# A nanobody against a thioredoxin family protein from Limnobacter

## The starting design

The starting design was a 113-residue nanobody (VHH) modelled against a thioredoxin family protein from an unclassified Limnobacter. The target sequence may represent one domain of that protein.

Target sequence: MTANYMNPANPTIENPLTPKYDLYLLCANWCRVCREFEELFRSVTNQFPEIRLNWIDIEENPEWEDKVIIESFPTLHIESRGISSRVIFSGAIEPDAQQLRRLIDSFTQTG

Starting nanobody: DVQLQASGGGSVQAGGSLRLSCVASQNVSSIPSVGWYRQVPGSQRERVALIRNGRIIYAGSVEGRFTISRDNAKNSIYLQMNNLKPEDSAVYYCRAMDRYVYWGQGTQVTVSS

Computed backbone of the complex, before any changes:
């Protein structure tokens, strides 16, 4: 599936897919690194229809600091979707498209 | 690396006052975000008061009763808590953030009716 989730004008013959994973990018709105990294993360995750990217400002959503250890920005937290969701990855990440792509490949490929 | 030490918790009667202090290991004037958070066991963490790029933000439940301040000469962040209510009872945490997140240890505040 190549449909851009934020582009409703591309509706041709695609069936909507339910994402299998939620990627949470945990940041603060004033953080410059986070703002620059968001564009990079969206461009990579748009290539994976099984992934839904969620931007979270932890100052507006402080309950996240009860769920995830956040030591620096950005922090990436990945959960599988479903009735028995699991944590796939949780930790600080560098603004590197290939590193992110390799990480996503590691849990979306059949072994 | 910023280390934070919080103090000033304790037990008080409803209507009383406490002042929480948080001493930082380095200059707090350059840190974009400093604040106080609280948590009751079994509940979600709650933002209480925040200084973010010079703007002060309070939770609605504490506005008018609590005052956050920063003393750069003492590398300290304060929370003056007046007219305390039983529902203010919680563990209070100070936090500082630049690209990195720094938490102090909690200090218990208990308000009896």

Residues were numbered sequentially along each chain, not by an antibody scheme. The nanobody sat on a largely acidic surface. Its CDR1 and CDR2 met target Trp30, Glu59 and Glu60, while its framework reached the helical residues Pro62, Glu65 and Asp66. CDR3 ran alongside the target loop from Glu71 to Phe73, pairing with it through backbone hydrogen bonds.

Nothing was measured in the laboratory: all structures and outcomes were computed predictions. Each variant carried replacements in the nanobody and was compared with the working design, the best one up to that point.

## CDR3 and the neighbouring loops

R95H+D98Y changed Arg95, which formed salt bridges with target Glu59 and Glu65, and Asp98, which only grazed target Trp30 and Phe73. The result was a predicted loss. His95 made no stable contact, Tyr98 lay against Trp30, and the pose shifted, with binder Arg47 and Arg52 now pairing with Glu65. Removing a positive charge from this acidic patch may have contributed, although neither replacement was isolated.

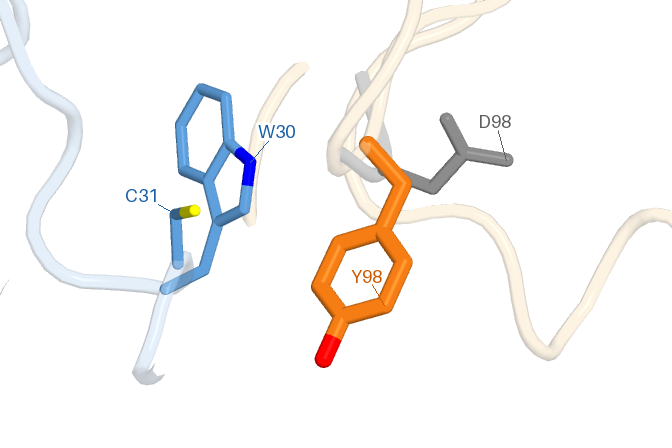
D98Y near target Trp30 and Cys31, with the old side chain in gray, the new one in orange and target residues in blue. Throughout, dashed lines are the polar contacts of just the one model drawn; the text counts only contacts that most of the models share.

L50H+I56T altered two CDR2 residues: Leu50 brushed target Glu59, and Ile56 had no lasting contact. This variant came out ahead in the prediction and became the working design. Neither new residue engaged the target steadily, and binder Arg52 lost its salt bridge to Glu59, so the contacts did not explain the gain.

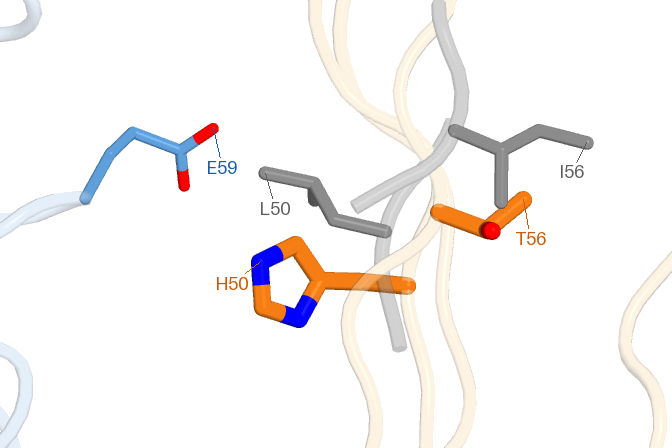
L50H+I56T, shown with target Glu59.

Y100G removed the CDR3 ring that rested on target Ser72. A large loss was predicted. Gly100 hardly reached Glu71 or Ser72, and binder Arg99 no longer packed against target Phe73. The tyrosine probably supplied contact surface and steadied the adjoining backbone, which glycine would leave more flexible.

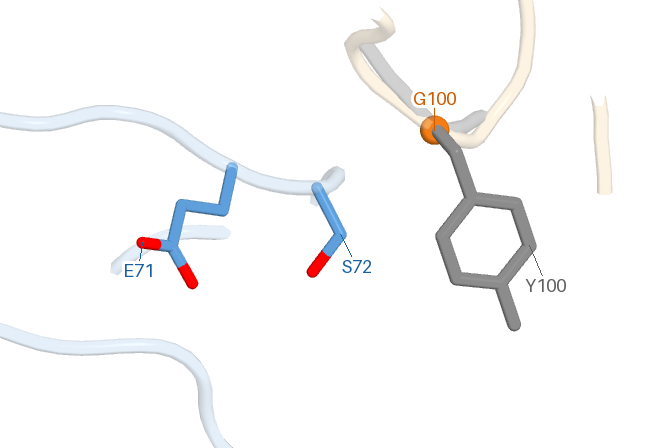
Y100G beside target Glu71 and Ser72.

In S33I+D98Q, the residues replaced were Ser33, which lay against target Trp30 and hydrogen-bonded to Glu59, and the lightly engaged Asp98. The pair was expected to reduce affinity sharply. Ile33 kept the Trp30 contact but had no hydroxyl for Glu59, while Gln98 remained marginal. Binder Arg52 switched its salt bridge from Glu60 to Glu59, and framework contacts with target Pro62 and Glu65 were lost. A bulky nonpolar group beside a carboxylate was one plausible cause.

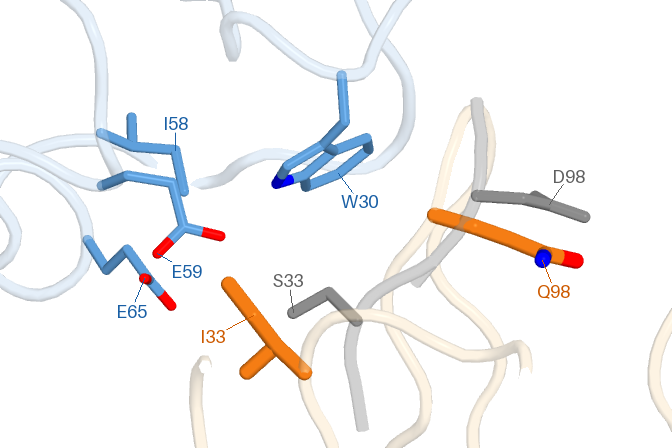
S33I+D98Q with target Trp30, Ile58, Glu59 and Glu65.

R95I+Y100K replaced Arg95, now paired with target Glu65, and Tyr100, which covered Ser72. It was predicted to be strongly deleterious. No reliable pose emerged, so new contacts could not be assigned. Giving up a salt bridge and an aromatic contact together may have left CDR3 poorly anchored.

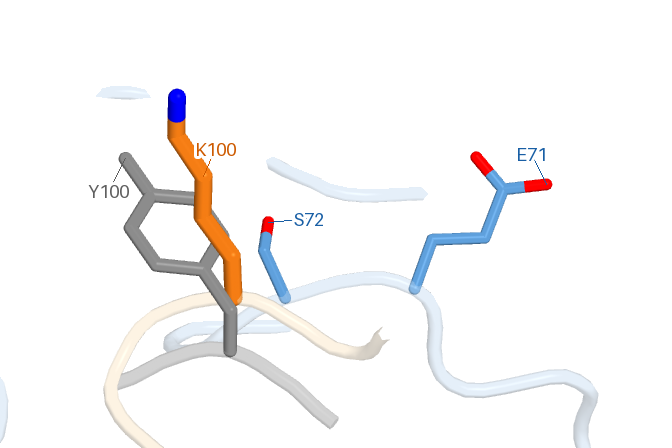
Y100K near target Glu71 and Ser72.

D98I changed only Asp98, at the fringe of target Trp30 and Phe73. The variant came out behind in the prediction. Ile98 was just as peripheral, but binder Arg99 lost its packing on Phe73 and binder Arg52 its hydrogen bond to the Glu59 backbone. Aspartate may therefore have helped indirectly, by supporting the shape of CDR3.

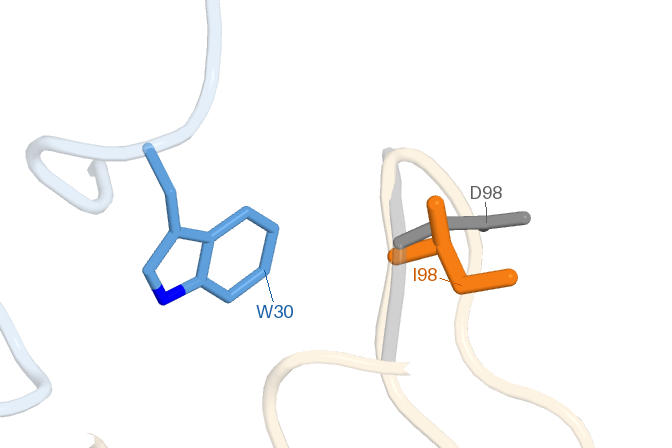
D98I next to target Trp30.

## The loops facing Trp30, Glu59 and Phe73

S33H+R52K replaced two partners of target Glu59. Ser33 hydrogen-bonded to it and touched Trp30, while Arg52 lay against it, bonded to its backbone and formed a salt bridge with Glu60. The prediction was a large loss, and the complex could not be modelled with confidence. Histidine may have been too big for the serine's place, though its effect could not be separated from that of lysine.

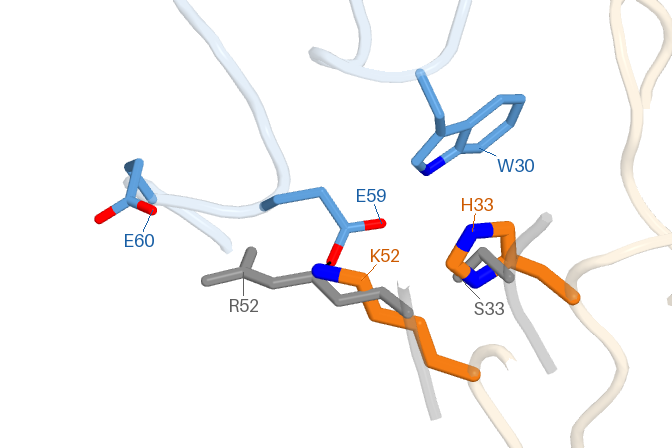
S33H+R52K with target Trp30, Glu59 and Glu60.

R52S alone exchanged that same arginine, with its links to target Glu59 and Glu60, for a short side chain. It was expected to enhance affinity and was carried forward. Ser52 hydrogen-bonded to both Trp30 and Glu59. A compact hydroxyl apparently suited this spot better than a long, flexible cation, even at the cost of a salt bridge.

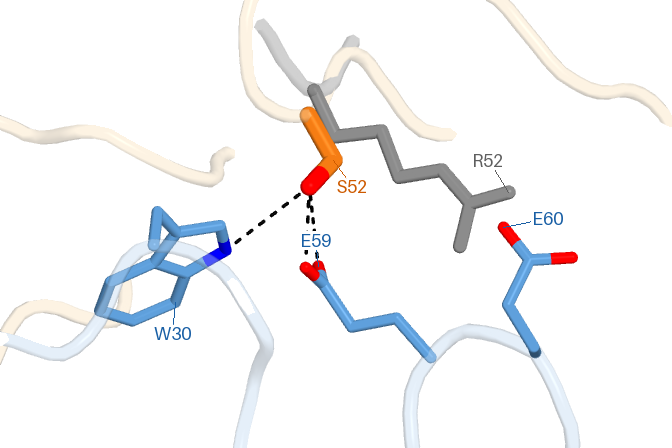
R52S among target Trp30, Glu59 and Glu60.

N53S+R55G shortened Asn53, which leaned on target Trp30, and Arg55, which paired with Glu60. The combination was predicted to be deleterious. Ser53 only skimmed Trp30, and Gly55 had no stable partner. The cause could have been the lost contacts or a looser CDR2 turn, since glycine adds backbone freedom.

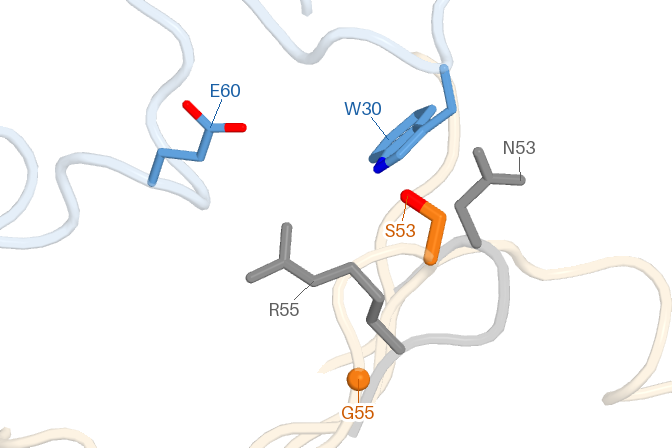
N53S+R55G with target Trp30 and Glu60.

R99Y addressed the CDR3 arginine that packed against target Val33 and Phe73 and bonded to the Phe73 backbone through both its main chain and its side chain. It fell far behind in the prediction. Tyr99 retained the main-chain bond and touched Cys31 and Val33, but lost the side-chain bond and the packing on Phe73. A rigid ring seemed unable to reproduce arginine's combination of a pliable nonpolar stem and a hydrogen-donating tip.

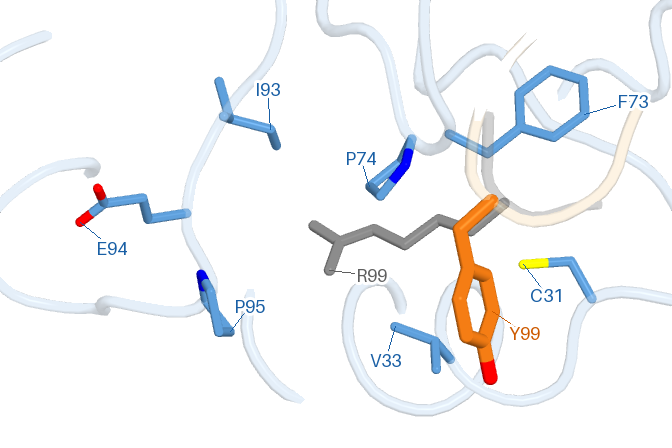
R99Y with surrounding target residues, including Cys31, Val33, Phe73 and Glu94.

H50L+R55K restored leucine in place of His50, which had little contact with target Glu59, and replaced Arg55, the partner of Glu60. A predicted gain made this the working design. Leu50 now packed against Glu59, whereas Lys55 made no persistent contact. The leucine packing may have helped, but the two effects were not separated. The Glu60 salt bridge appeared dispensable, and the return of Leu50 showed that the earlier histidine was not needed in this background.

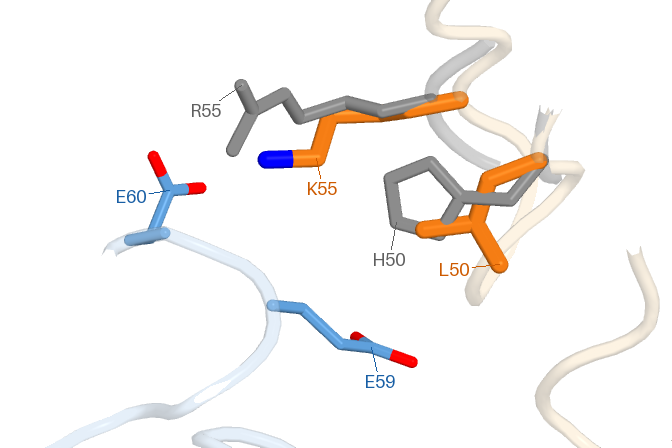
H50L+R55K beside target Glu59 and Glu60.

## CDR1 and the CDR2 turn

V28L+G54D changed Val28 in CDR1 and Gly54 in CDR2, neither of which had a steady target contact. The variant was predicted to be neutral and was not retained. Leu28 and Asp54 also stayed clear of the target, which probably explained why even an added negative charge was tolerated.

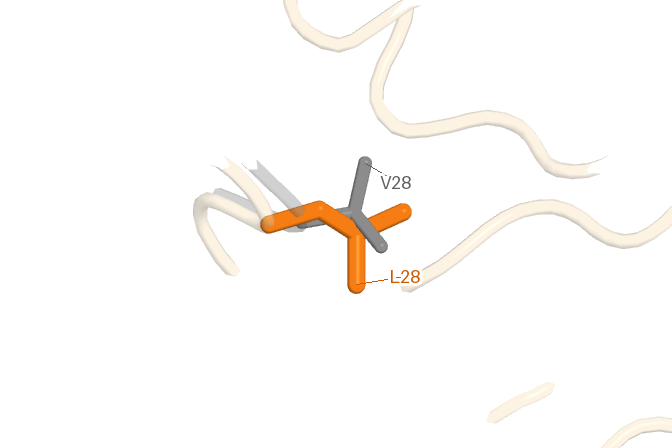
V28L, with no target residue close enough to be drawn.

N53G removed the side chain with which Asn53 rested on target Trp30. The prediction was essentially unchanged, and the working design kept asparagine. Gly53 had no stable contact, suggesting that this packing contributed little. By inference, the earlier loss with N53S+R55G may have owed more to position 55.

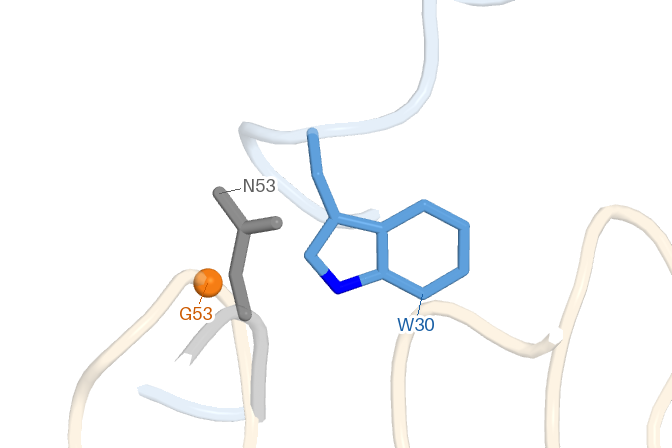
N53G next to target Trp30.

I31M+N53G combined that removal of the Trp30 contact with a replacement of Ile31, which did not engage the target. It came out level in the prediction and was set aside. Neither Met31 nor Gly53 held a contact, consistent with one hydrophobic residue substituting for another outside the interface.

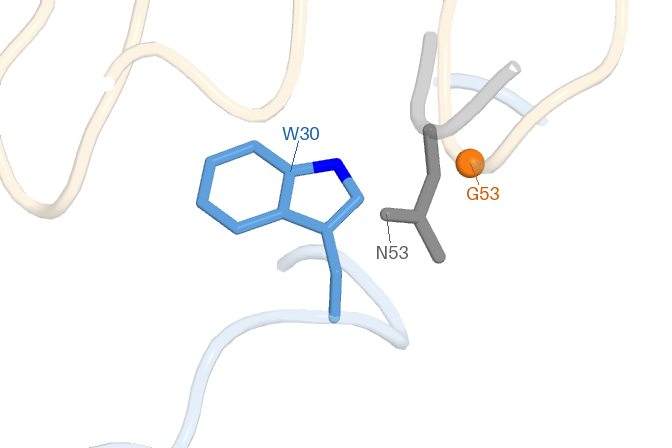
N53G from the I31M+N53G variant, with target Trp30.

V28L alone enlarged the noncontacting Val28. No appreciable change in affinity was expected, and valine stayed. Leu28 again found no partner on the target, so its extra carbon presumably had nothing to pack against.

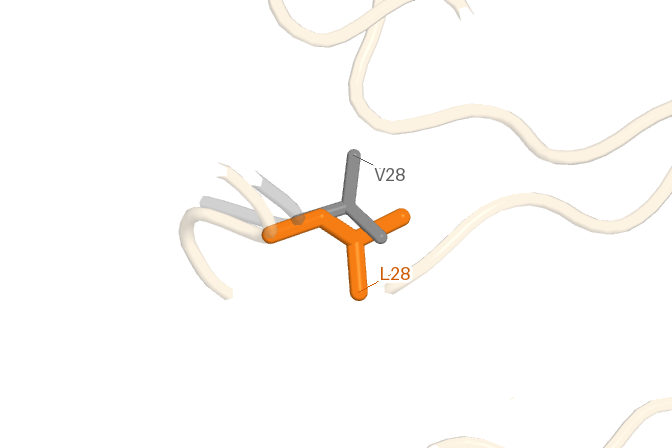
V28L as a single replacement, with no target residue near enough to show.

## CDR3 along the Glu71–Phe73 loop

M97W+R99Y replaced Met97, nestled among target Trp30, Glu59 and Phe73, together with Arg99, which engaged Val33 and Phe73. The pair was predicted to be strongly deleterious. Trp97 touched Trp30, Ile58, Ile70 and Phe73, while Tyr99 again lacked arginine's side-chain bond, and binder Gln44 lost its bond to the target Asp66 backbone. Because R99Y alone had given a large loss, tryptophan could not be judged separately, but its wider contact did not rescue the variant.

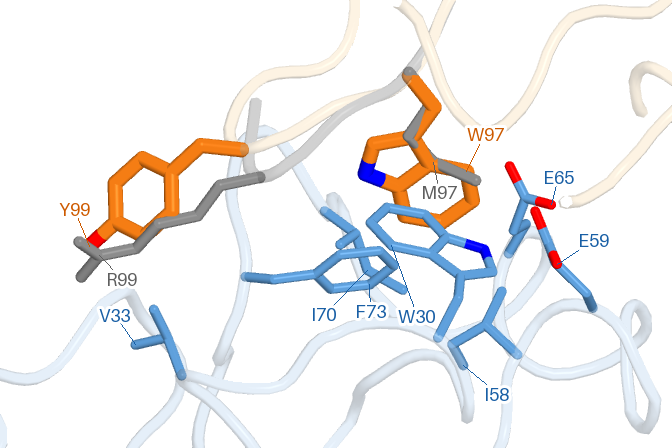
M97W+R99Y with target residues including Trp30, Val33, Ile58, Ile70 and Phe73.

Y100P+V101A changed Tyr100, on target Ser72, and Val101, which packed against Glu71 and paired with its backbone. Affinity was expected to drop substantially. Ala101 preserved both interactions, but Pro100 made only glancing contact, and binder Ser52 and Asn53 lost their contacts with target Trp30. As with glycine and lysine at position 100, the missing tyrosine ring was a likely contributor, and proline may also have distorted the backbone.

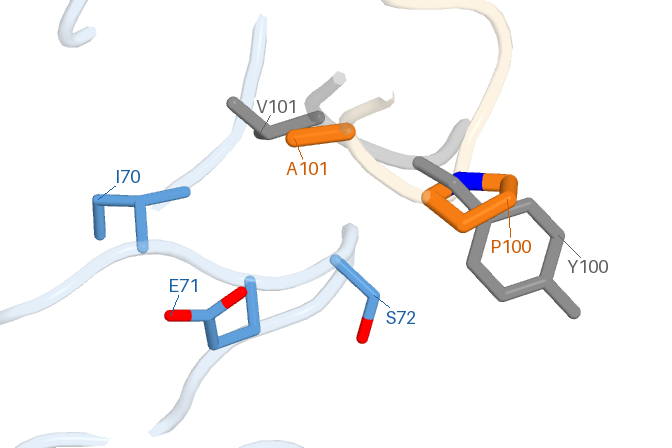
Y100P+V101A along target Ile70, Glu71 and Ser72.

K55D+V101G reversed the charge of the noncontacting Lys55 and removed the Val101 side chain from target Glu71. This gave a predicted loss. Gly101 kept the backbone bond but not the packing, and Asp55 had no steady partner. Binder Met97 lost contact with target Glu59, while Tyr37, Arg47 and Arg95 gained contacts. A more flexible CDR3 or repulsion from the acidic target could each have been responsible.

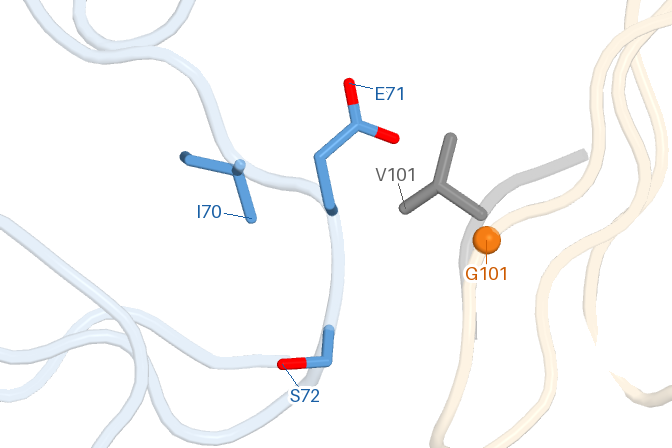
V101G beside target Ile70, Glu71 and Ser72.

M97Y+R99S replaced both CDR3 side chains that lay against target Phe73, of which Met97 also touched Trp30 and Glu59, and Arg99 also touched Val33. The variant came out far behind in the prediction, with no dependable pose. Serine was probably too short to substitute for arginine, and tyrosine may have fitted the methionine's space poorly.

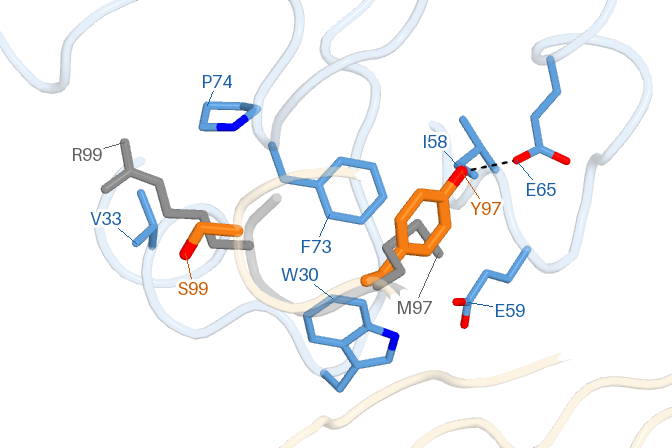
M97Y+R99S with target residues including Trp30, Val33, Glu59 and Phe73.

## The resulting interface

The best design overall was the one reached with H50L+R55K. It differed from the start by R52S+R55K+I56T, came out far ahead of it in the prediction and had a confidently modelled interface.

Final nanobody: DVQLQASGGGSVQAGGSLRLSCVASQNVSSIPSVGWYRQVPGSQRERVALISNGKTIYAGSVEGRFTISRDNAKNSIYLQMNNLKPEDSAVYYCRAMDRYVYWGQGTQVTVSS

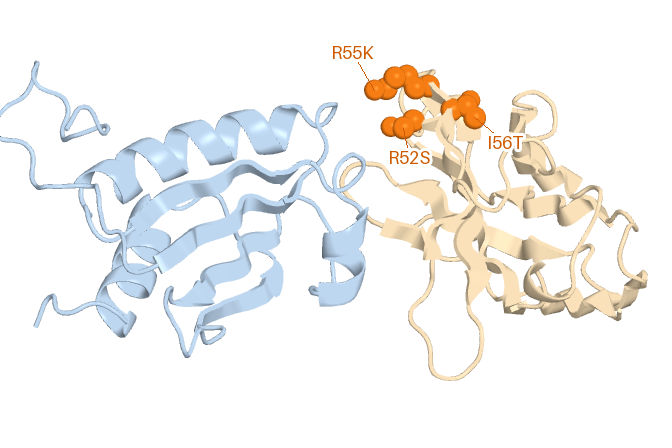
The final complex, with the target in pale blue, the nanobody in pale orange and side chains that differ from the start as orange spheres.

The predictions favored an intact CDR3, with its backbone paired to target Glu71 and Phe73. The clearest side-chain preferences were arginine at binder position 99 against Val33 and Phe73, tyrosine at 100 over Ser72, and aspartate rather than isoleucine at 98. Arg95 opposite target Glu65, a flexible hydrophobic Met97 between Trp30 and Phe73, and Val101 against Glu71 also appeared worth keeping, although they were changed only in pairs.

Around target Trp30 and Glu59, the predictions favored small hydroxyl side chains at binder positions 33 and 52, with Leu50 packing alongside. Framework Tyr37, Gln44 and Arg47 completed the interface around target Pro62, Glu65 and Asp66 but were never varied. Binder positions 28, 31, 53 and 54 tolerated the replacements tried.

The changes to avoid, by these predictions, were glycine or proline in the paired stretch of CDR3, tyrosine at 99 and, less certainly, bulk at 33 and glycine or aspartate at 55. Despite the target's acidity, a salt bridge to Glu60 was unnecessary, and close-fitting hydrogen bonds and packing appeared to matter more there than positive charge.